The starting design is a 126-residue nanobody set against a Pseudomonas YafO family toxin, from a type II toxin-antitoxin system. All structures and effects described here come from computational prediction, not measurement.

Target sequence: MTKPSIDRSPVFDAAWTRSDQRLRSFLDSLVDAFATYVQQGDHDHFGRDEPLEWPSSARAAALKHIHIIPVDPDLNPRFFKSWKLKQPFRRTSDRMLIYVKDDRGNYCLLAYLHDDAHTLLNKASLVGQLADLAEEWFWQNESFPMS

Starting nanobody: QVQLQESGGGLVAAGGSLRLSCAASGNTFNINIMGWYRQAPGKERELVASIPSAGFTNYADSVKGRFTISRDNAKNTVYLAMASLKPEDTAVYYCAARPRITEDNRRRGRRPGEYWGQGTQVTVSS

Structure prediction before any mutation:
């Protein structure tokens, strides 16, 4: 077995449950794309992937955020071509997944931020709640954040 | 050091209710997550419910809709309100508390210790 486990937080699942069929299908495909990304180190729909450095609880829980291509690539082939030509760290958008990895090599998707990610990530209380969500997941799995 | 004191267990008929309490005392400043586990005879210990100091509660699927966890941060006390009790809820219930993970814990690879109560018996008769 070489495929890592990709869990979803209650916040991610609530977003899925409240979504229409189109967005649910998108979120399902995003989970599959993330699984490819972590296994292969790359995926054409993802860009910059960095730690969240603030507040301190986010840094302690090793929260990360990864940028997602902000358009449907099938409907925007020229945008997608331009996106793919960039180095991954230059692919930025306001559409993100927030996630963690534990010391057992498993992942949890904490939240999907549609098109307001930078605004939301400036709110210390929201990012602190995402860190608490990650700590809950670590406890439930008897695991620890990756150092 | 943190000490956890459970109370509220006992014998109750099926369909009944109980409320468990767990008070934390000692050096409690760093406690982030409190919760309840249970262990029935011949079974592995399982998470029942957990609650961080701020944020989202979590429940085992087997108790959703029947159990409610709550917390009084001023008293460092967590409660488990159990309703619609079934014989399969019979177990020893343990309170647990986990300190917040710090950057130093993560950098050094040192998992913060967790604290456990002595357990309280809940018995649901049919």
């Amino acid at each position: 077995m070489t495929k890592p486990s990709i869990d979803r937080s209650p916040v991610f699942d609530a977003a899925w449950t409240r979504s229409d069929q189109r967005l649910r299908s998108f979120l399902d495909s995003l989970v599959d794309a993330f699984a490819t990304y972590v296994q292969q180190g790359d995926h054409d729909h993802f860009g910059r992937d960095e730690p969240l450095e603030w507040p301190s609880s986010a840094r302690a829980a090793a929260l990360k955020h990864i940028h997602i291509i902000p358009v449907d690539p099938d409907l925007n082939p020229r945008f997608f071509k331009s996106w793919k030509l960039k180095q991954p760290f230059r692919r930025t958008s306001d559409r993100m997944l927030i996630y963690v990895k534990d010391d057992r090599g498993n992942y949890c998707l904490l939240a999907y931020l549609h098109d307001d990610a930078h605004t939301l990530l400036n709110k210390a209380s929201l990012v602190g709640q995402l860190a608490d969500l990650a700590e809950e997941w670590f406890w439930q799995n008897e695991s620890f954040p990756m150092s | 050091q943190v000490q956890l004191q459970e109370s509220g267990g006992g014998l109750v008929a099926a369909g009944g209710s109980l409320r468990l309490s767990c008070a934390a005392s000692g050096n409690t400043f760093n406690i982030n997550i409190m919760g309840w586990y249970r262990q029935a005879p011949g079974k592995e210990r399982e998470l029942v419910a957990s609650i961080p100091s701020a944020g989202f509660t979590n429940y085992a699927d087997s108790v959703k809709g029947r159990f409610t966890i709550s917390r009084d941060n001023a008293k460092n006390t967590v409660y488990l309100a159990m309703a619609s009790l079934k014989p399969e809820d019979t177990a020893v219930y343990y309170c647990a508390a986990r300190p917040r993970i710090t950057e130093d814990n993560r950098r050094r690879g040192r998992r913060p210790g967790e604290y456990w109560g002595q357990g309280t018996q809940v018995t649901v008769s049919s």

Numbering is sequential along each chain and follows no antibody scheme. The binder's Ile33, Tyr37, Ala96 and Arg98 gather around target Trp139. Along the same target helix, the acidic Asp132, Glu135 and Glu136 pair with binder Arg100, Asn32 and Ser50, respectively. CDR3 also reaches target Arg59 and the loop around target Phe144. Each mutant is made from, and compared with, the working design, meaning the best so far.

## Mutant 1

What happens when N58T/R111E puts threonine in CDR2 and reverses a CDR3 charge?

Result: The pair is expected to enhance affinity and is kept. Asn58 rested against target Glu136, whereas Thr58 only grazes target Pro10. Glu111 stays against target Phe144 but gives up arginine's hydrogen bonds to the target backbone at Glu142 and Ser143. Binder Glu114 gains a hydrogen bond to target Trp139. Neither mutation can be credited alone.

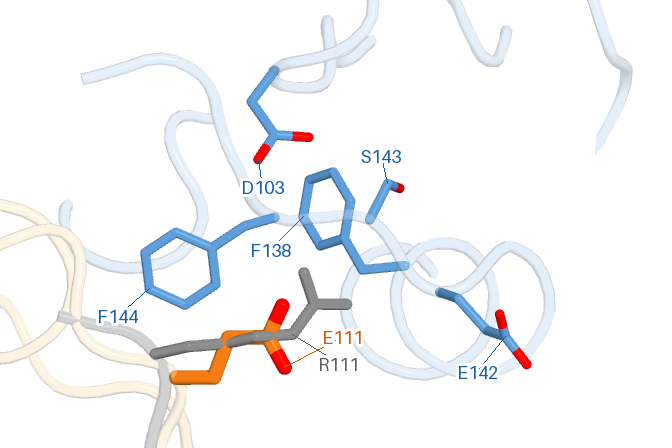
R111E near target Glu142, Ser143 and Phe144, with the old side chain gray, the new one orange and target residues blue. Dashes in these pictures mark polar contacts in a single prediction; the text goes by what most predictions agree on, which may be fewer bonds.

## Mutant 2

How does CDR3 respond to the bulkier side chains of A97W/R98W/T102L/E111Y?

Result: Predicted affinity falls sharply. Binder Arg98 lay against target Trp139 and Glu111 against target Phe144, while the other two sites made only slight contact. The mutant has no reliable placement, so crowding is only a possible explanation.

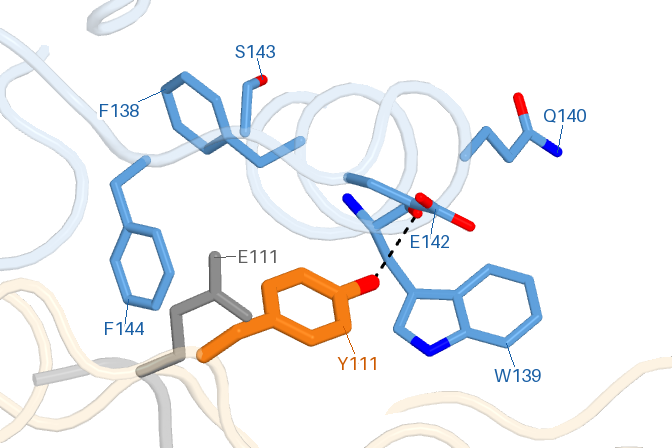
E111Y beside target Trp139 and Phe144.

## Mutant 3

What follows from R100K/N105G, which keeps one CDR3 charge and removes a nearby side chain?

Result: It is expected to reduce affinity greatly. Arg100 formed a salt bridge with target Asp132, and Asn105 brushed target Phe144. Lysine has less reach and glycine may loosen the loop, but the modelled complex is too uncertain to tell.

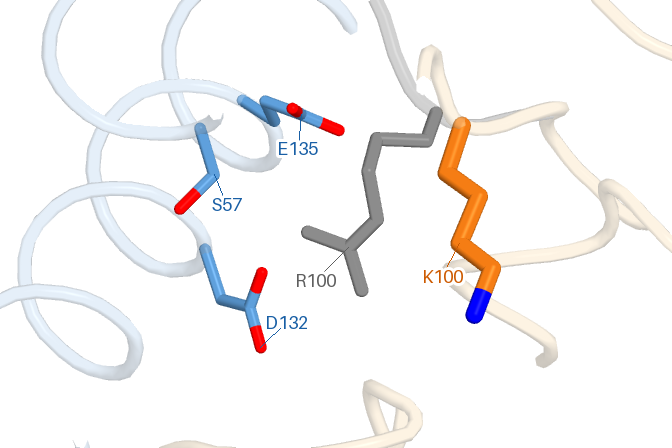
R100K laid onto the earlier design's pose, near target Asp132 and Glu135.

## Mutant 4

S50V/A97S removes a hydroxyl from CDR2 and adds one to CDR3. What is the effect?

Result: Reduced affinity is expected. Val50 still touches target Glu136 but cannot make serine's hydrogen bond, and Ser97, like alanine, only skims target Trp139. Leaving a carboxylate against a nonpolar group is the likelier cost, though it is not isolated.

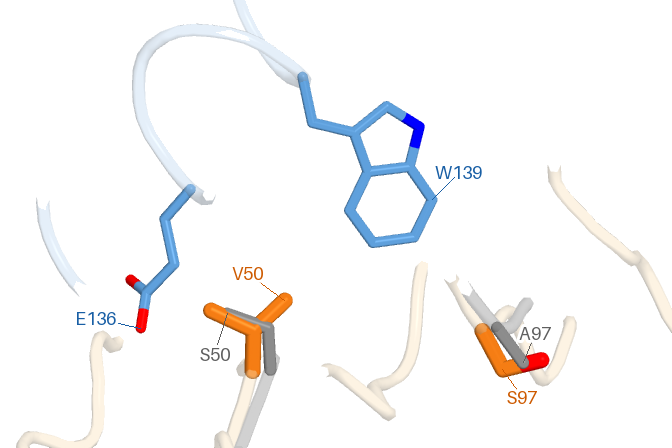
S50V/A97S with target Glu136 and Trp139.

## Mutant 5

How does the design fare with the hydrophobic T58M/G109I, in CDR2 and CDR3?

Result: A large loss of affinity is predicted. Thr58 and Gly109 had only glancing contact with target Pro10 and Phe144, respectively. The mutant cannot be placed with confidence, and those faint contacts do not explain why.

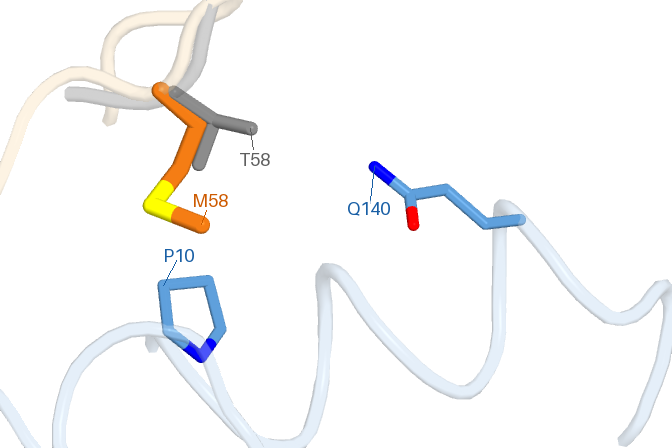
T58M overlaid on the earlier design's pose, near target Pro10 and Gln140.

## Mutant 6

What comes of I31L/P52I/S53R/E114Q, spread across all three CDRs?

Result: The set is expected to enhance affinity and joins the working design. Pro52 met only target Asp132, while Ile52 also reaches target Leu133 and Glu136, plausibly covering the helix better. Leu31 has no steady contact, Arg53 remains marginal at target Asp132, and Gln114 loses the hydrogen bond to target Trp139. Binder Asn32 now bonds to the backbone of target Asp132. The gain belongs to the set as a whole.

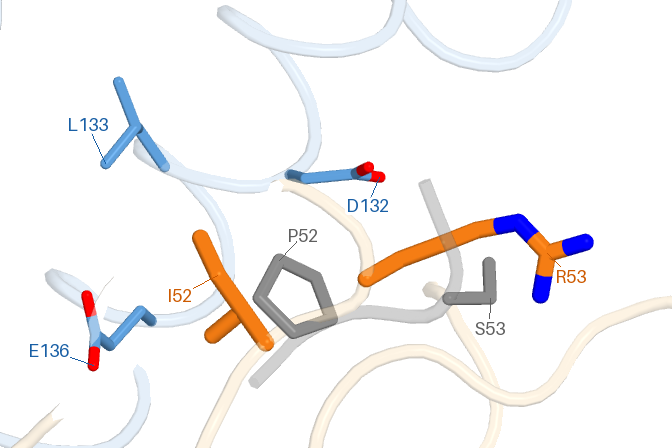
P52I/S53R with target Asp132, Leu133 and Glu136.

## Mutant 7

What does I33T/A54V/E103G/E111S do, altering CDR1 and CDR2 while removing two CDR3 acids?

Result: Affinity is expected to drop steeply. Binder Ile33, Ala54 and Glu111 sat against target Trp139, Gln129 and Phe144, respectively, and Glu103 paired with target Arg59. No dependable complex emerges, perhaps because packing and charge pairing are disturbed together.

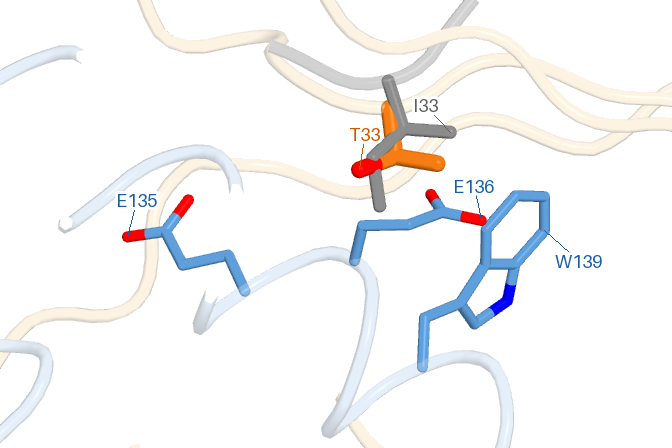
I33T near target Glu135, Glu136 and Trp139.

## Mutant 8

Where does affinity go with A54S/E111K, a hydroxyl in CDR2 and a charge reversal in CDR3?

Result: It is predicted to be far lower. Ser54 leaves target Gln129, and binder Asn32 and Arg106 each lose a hydrogen bond to the target backbone. Lys111 still meets target Phe144, so any cost there may come from its charge.

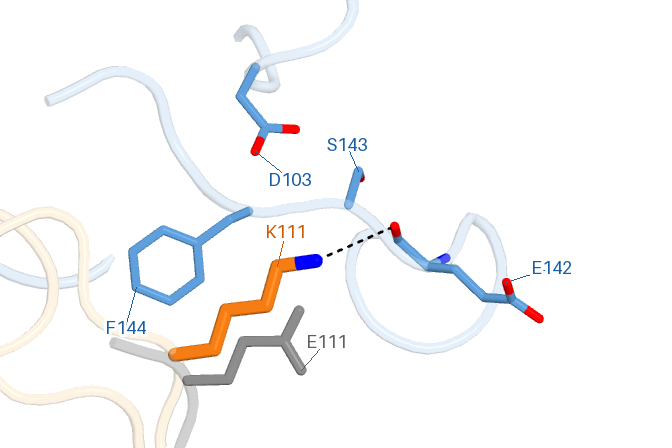
E111K beside target Glu142, Ser143 and Phe144.

## Mutant 9

What if CDR3 takes two lysines, through R100K/E111K?

Result: This is expected to reduce affinity severely. Lys100 keeps the salt bridge to target Asp132 and Lys111 keeps contact with target Phe144, but binder Asn32 again loses its bond to the target backbone. Mutants 1, 8 and 9 together suggest that position 111 prefers negative to positive charge, although it never changes alone.

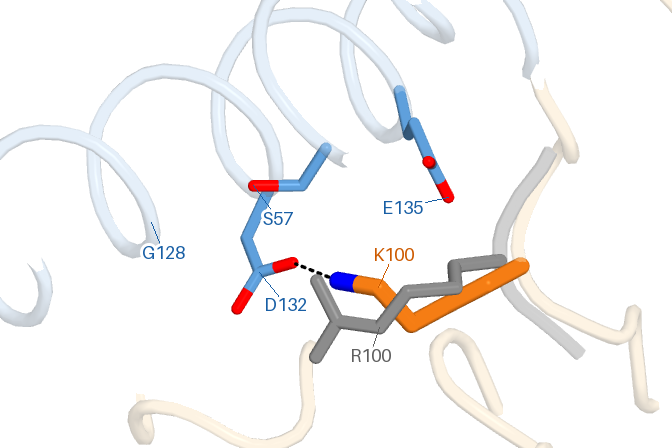
R100K with target Ser57, Asp132 and Glu135.

## Mutant 10

How does N105V/R106E/R110L/Q114Y, which makes CDR3 less positive, compare?

Result: Much weaker binding is predicted, with no trustworthy placement. Arg106 donated hydrogen bonds to the target backbone at Arg59 and Met146, which a glutamate side chain cannot do. The other three sites hardly reached the target, making R106E the main suspect.

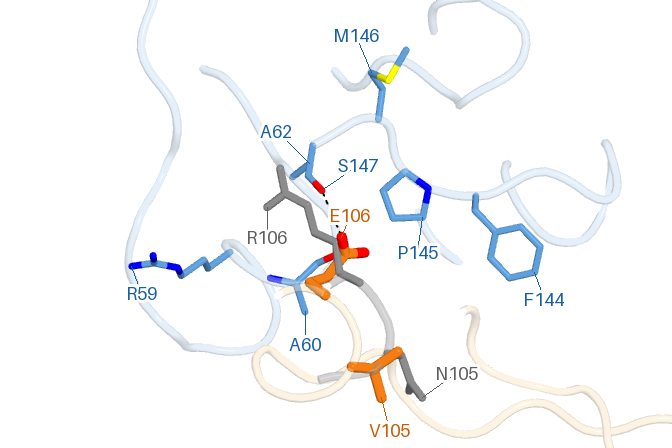
R106E/N105V near target Arg59, Phe144 and Met146.

## Mutant 11

What is the effect of A54L/E103F, placing larger nonpolar groups in CDR2 and CDR3?

Result: The pair is expected to reduce affinity greatly. Phenylalanine cannot replace Glu103's salt bridge to target Arg59, and leucine may not fit where Ala54 met target Gln129. Both are inferences, since the mutant's position is unresolved.

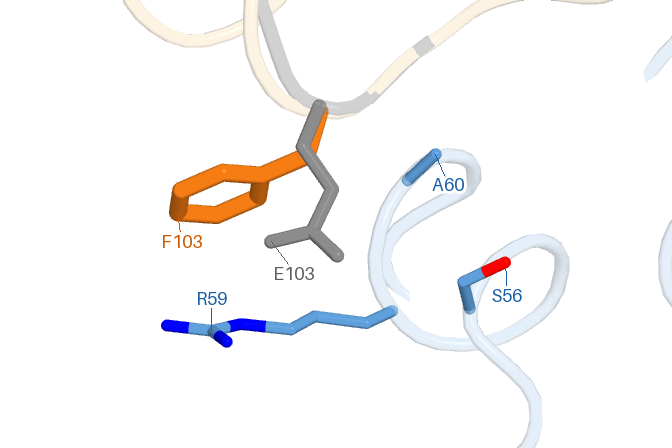
E103F beside target Ser56, Arg59 and Ala60.

## Mutant 12

How do CDR2 and CDR3 take the redistributed charges of R53K/T58R/I101D/E111T?

Result: Predicted affinity plunges. Ile101 nestled against target Glu135, Phe144 and Pro145, an acidic and nonpolar setting likely to disfavor aspartate. Binder Glu111 also touched target Phe144, while Arg53 and Thr58 were peripheral. Without a credible complex, their shares remain unclear.

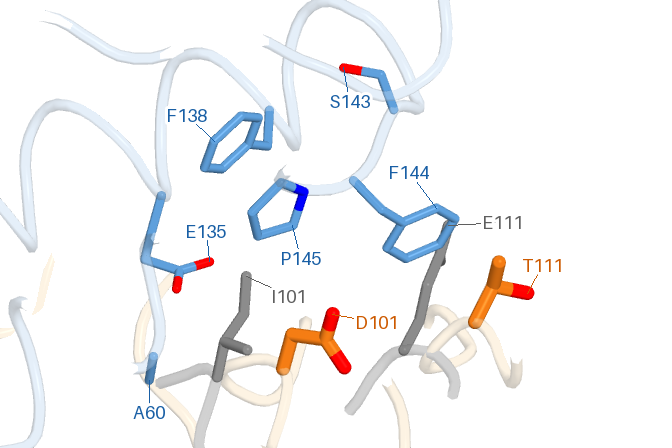
I101D/E111T with target Glu135, Phe144 and Pro145.

## Mutant 13

What happens when R100G/E103D removes one CDR3 side chain and shortens another?

Result: Enhanced affinity is expected, and both mutations carry forward. Gly100 gives up the salt bridge to target Asp132, but binder Arg53 now forms one instead. Asp103 keeps the charge pair with target Arg59 despite less packing, and binder Ile101 gains contact with target Phe138. Arg53 may be what makes Arg100 dispensable.

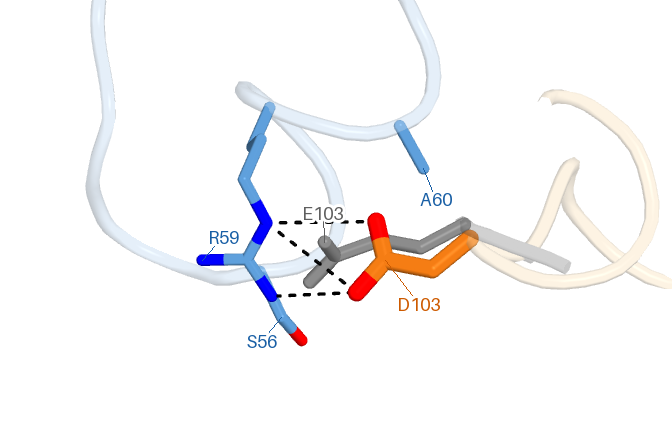
E103D beside target Ser56, Arg59 and Ala60.

## Mutant 14

N32L/D103E puts leucine in CDR1 and restores a CDR3 glutamate. How does it fare?

Result: It is expected to reduce affinity sharply. Leu32 touches target Asp132 and Glu135 but lacks asparagine's hydrogen bonds to them. Glu103 retains the salt bridge to target Arg59, while binder Ile101 loses target Phe138. Since glutamate served in earlier working designs, N32L probably costs more.

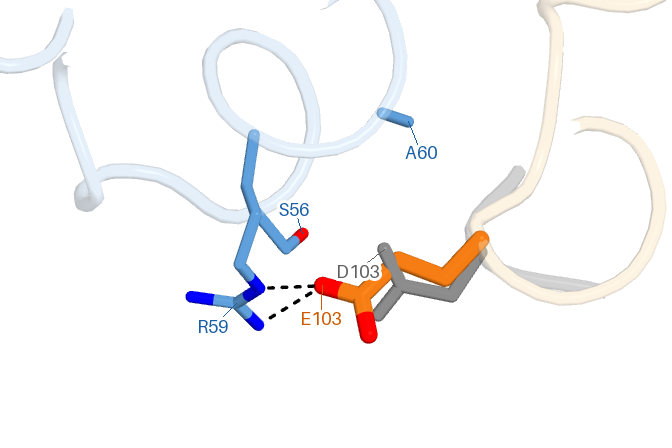
D103E beside target Ser56, Arg59 and Ala60.

## Mutant 15

What follows from I33R/R98P, with a new charge in CDR1 and a proline in CDR3?

Result: A large reduction in affinity is expected. Arg33 trades contact with target Trp139 for a salt bridge to target Glu136. Pro98 still meets the tryptophan, but the binder shifts: its Leu47 and Ser50 leave that ring, and Asn32 loses its hydrogen bond to target Glu135. The new salt bridge apparently cannot make up for this.

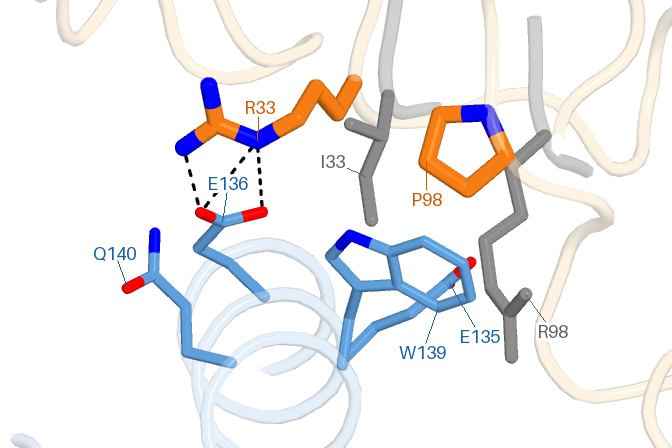
I33R/R98P with target Glu135, Glu136 and Trp139.

## Mutant 16

What does F56P/E111L do, replacing a CDR2 aromatic and a CDR3 acid?

Result: Affinity is predicted to fall a long way. Phe56 covered target Pro10, Val11 and Leu133, and Glu111 lay against target Phe144. Proline probably covers less of that nonpolar patch and may distort CDR2, but the mutant's placement is uncertain and E111L may contribute.

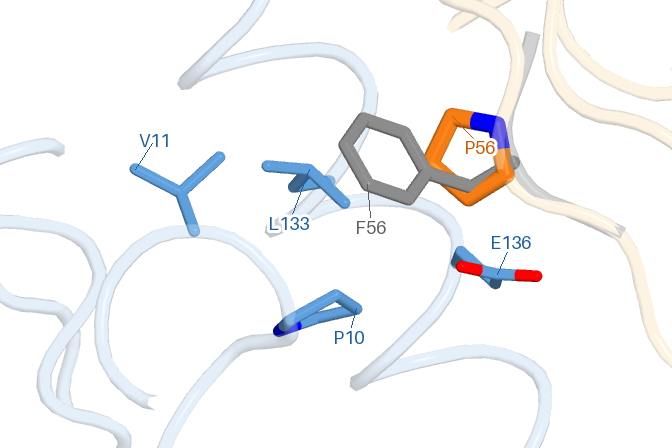
F56P laid onto the earlier design's pose, near target Pro10, Val11 and Leu133.

## The resulting design

Mutant 13 is the best overall, with predicted affinity far above the start. It carries I31L/P52I/S53R/N58T/R100G/E103D/R111E/E114Q.

Final nanobody: QVQLQESGGGLVAAGGSLRLSCAASGNTFNLNIMGWYRQAPGKERELVASIIRAGFTTYADSVKGRFTISRDNAKNTVYLAMASLKPEDTAVYYCAARPGITDDNRRRGREPGQYWGQGTQVTVSS

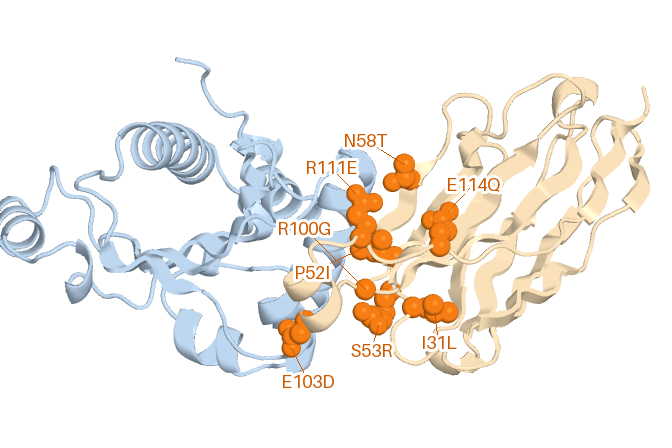
The whole final complex, with the target pale blue, the binder pale orange and side chains that differ from the start as orange spheres.

The predictions favor a binder that covers the target's nonpolar surfaces. Binder Ile33, Leu47, Ser50 and Arg98 surround target Trp139, a branched Ile52 lies along the helix, and aromatic Phe56 covers target Pro10, Val11 and Leu133. Hydrophobic Ile101 fits against target Phe138 and Pro145, and small Ala54 sits by target Gln129.

They also favor matched polar partners: Asn32 for hydrogen bonds to target Asp132 and Glu135, an arginine such as Arg53 for target Asp132, an acid at binder position 103 for target Arg59, and Arg106 for the target backbone at Arg59 and Ala60. Glutamate appears preferable at binder position 111, beside target Phe144.

The predictions argue against nonpolar replacements at binder positions 32, 50 and 103, charge at 33 or 101, an acid at 106, lysine at 111 and proline at 56. Because every mutant combines mutations, each of these preferences remains an inference.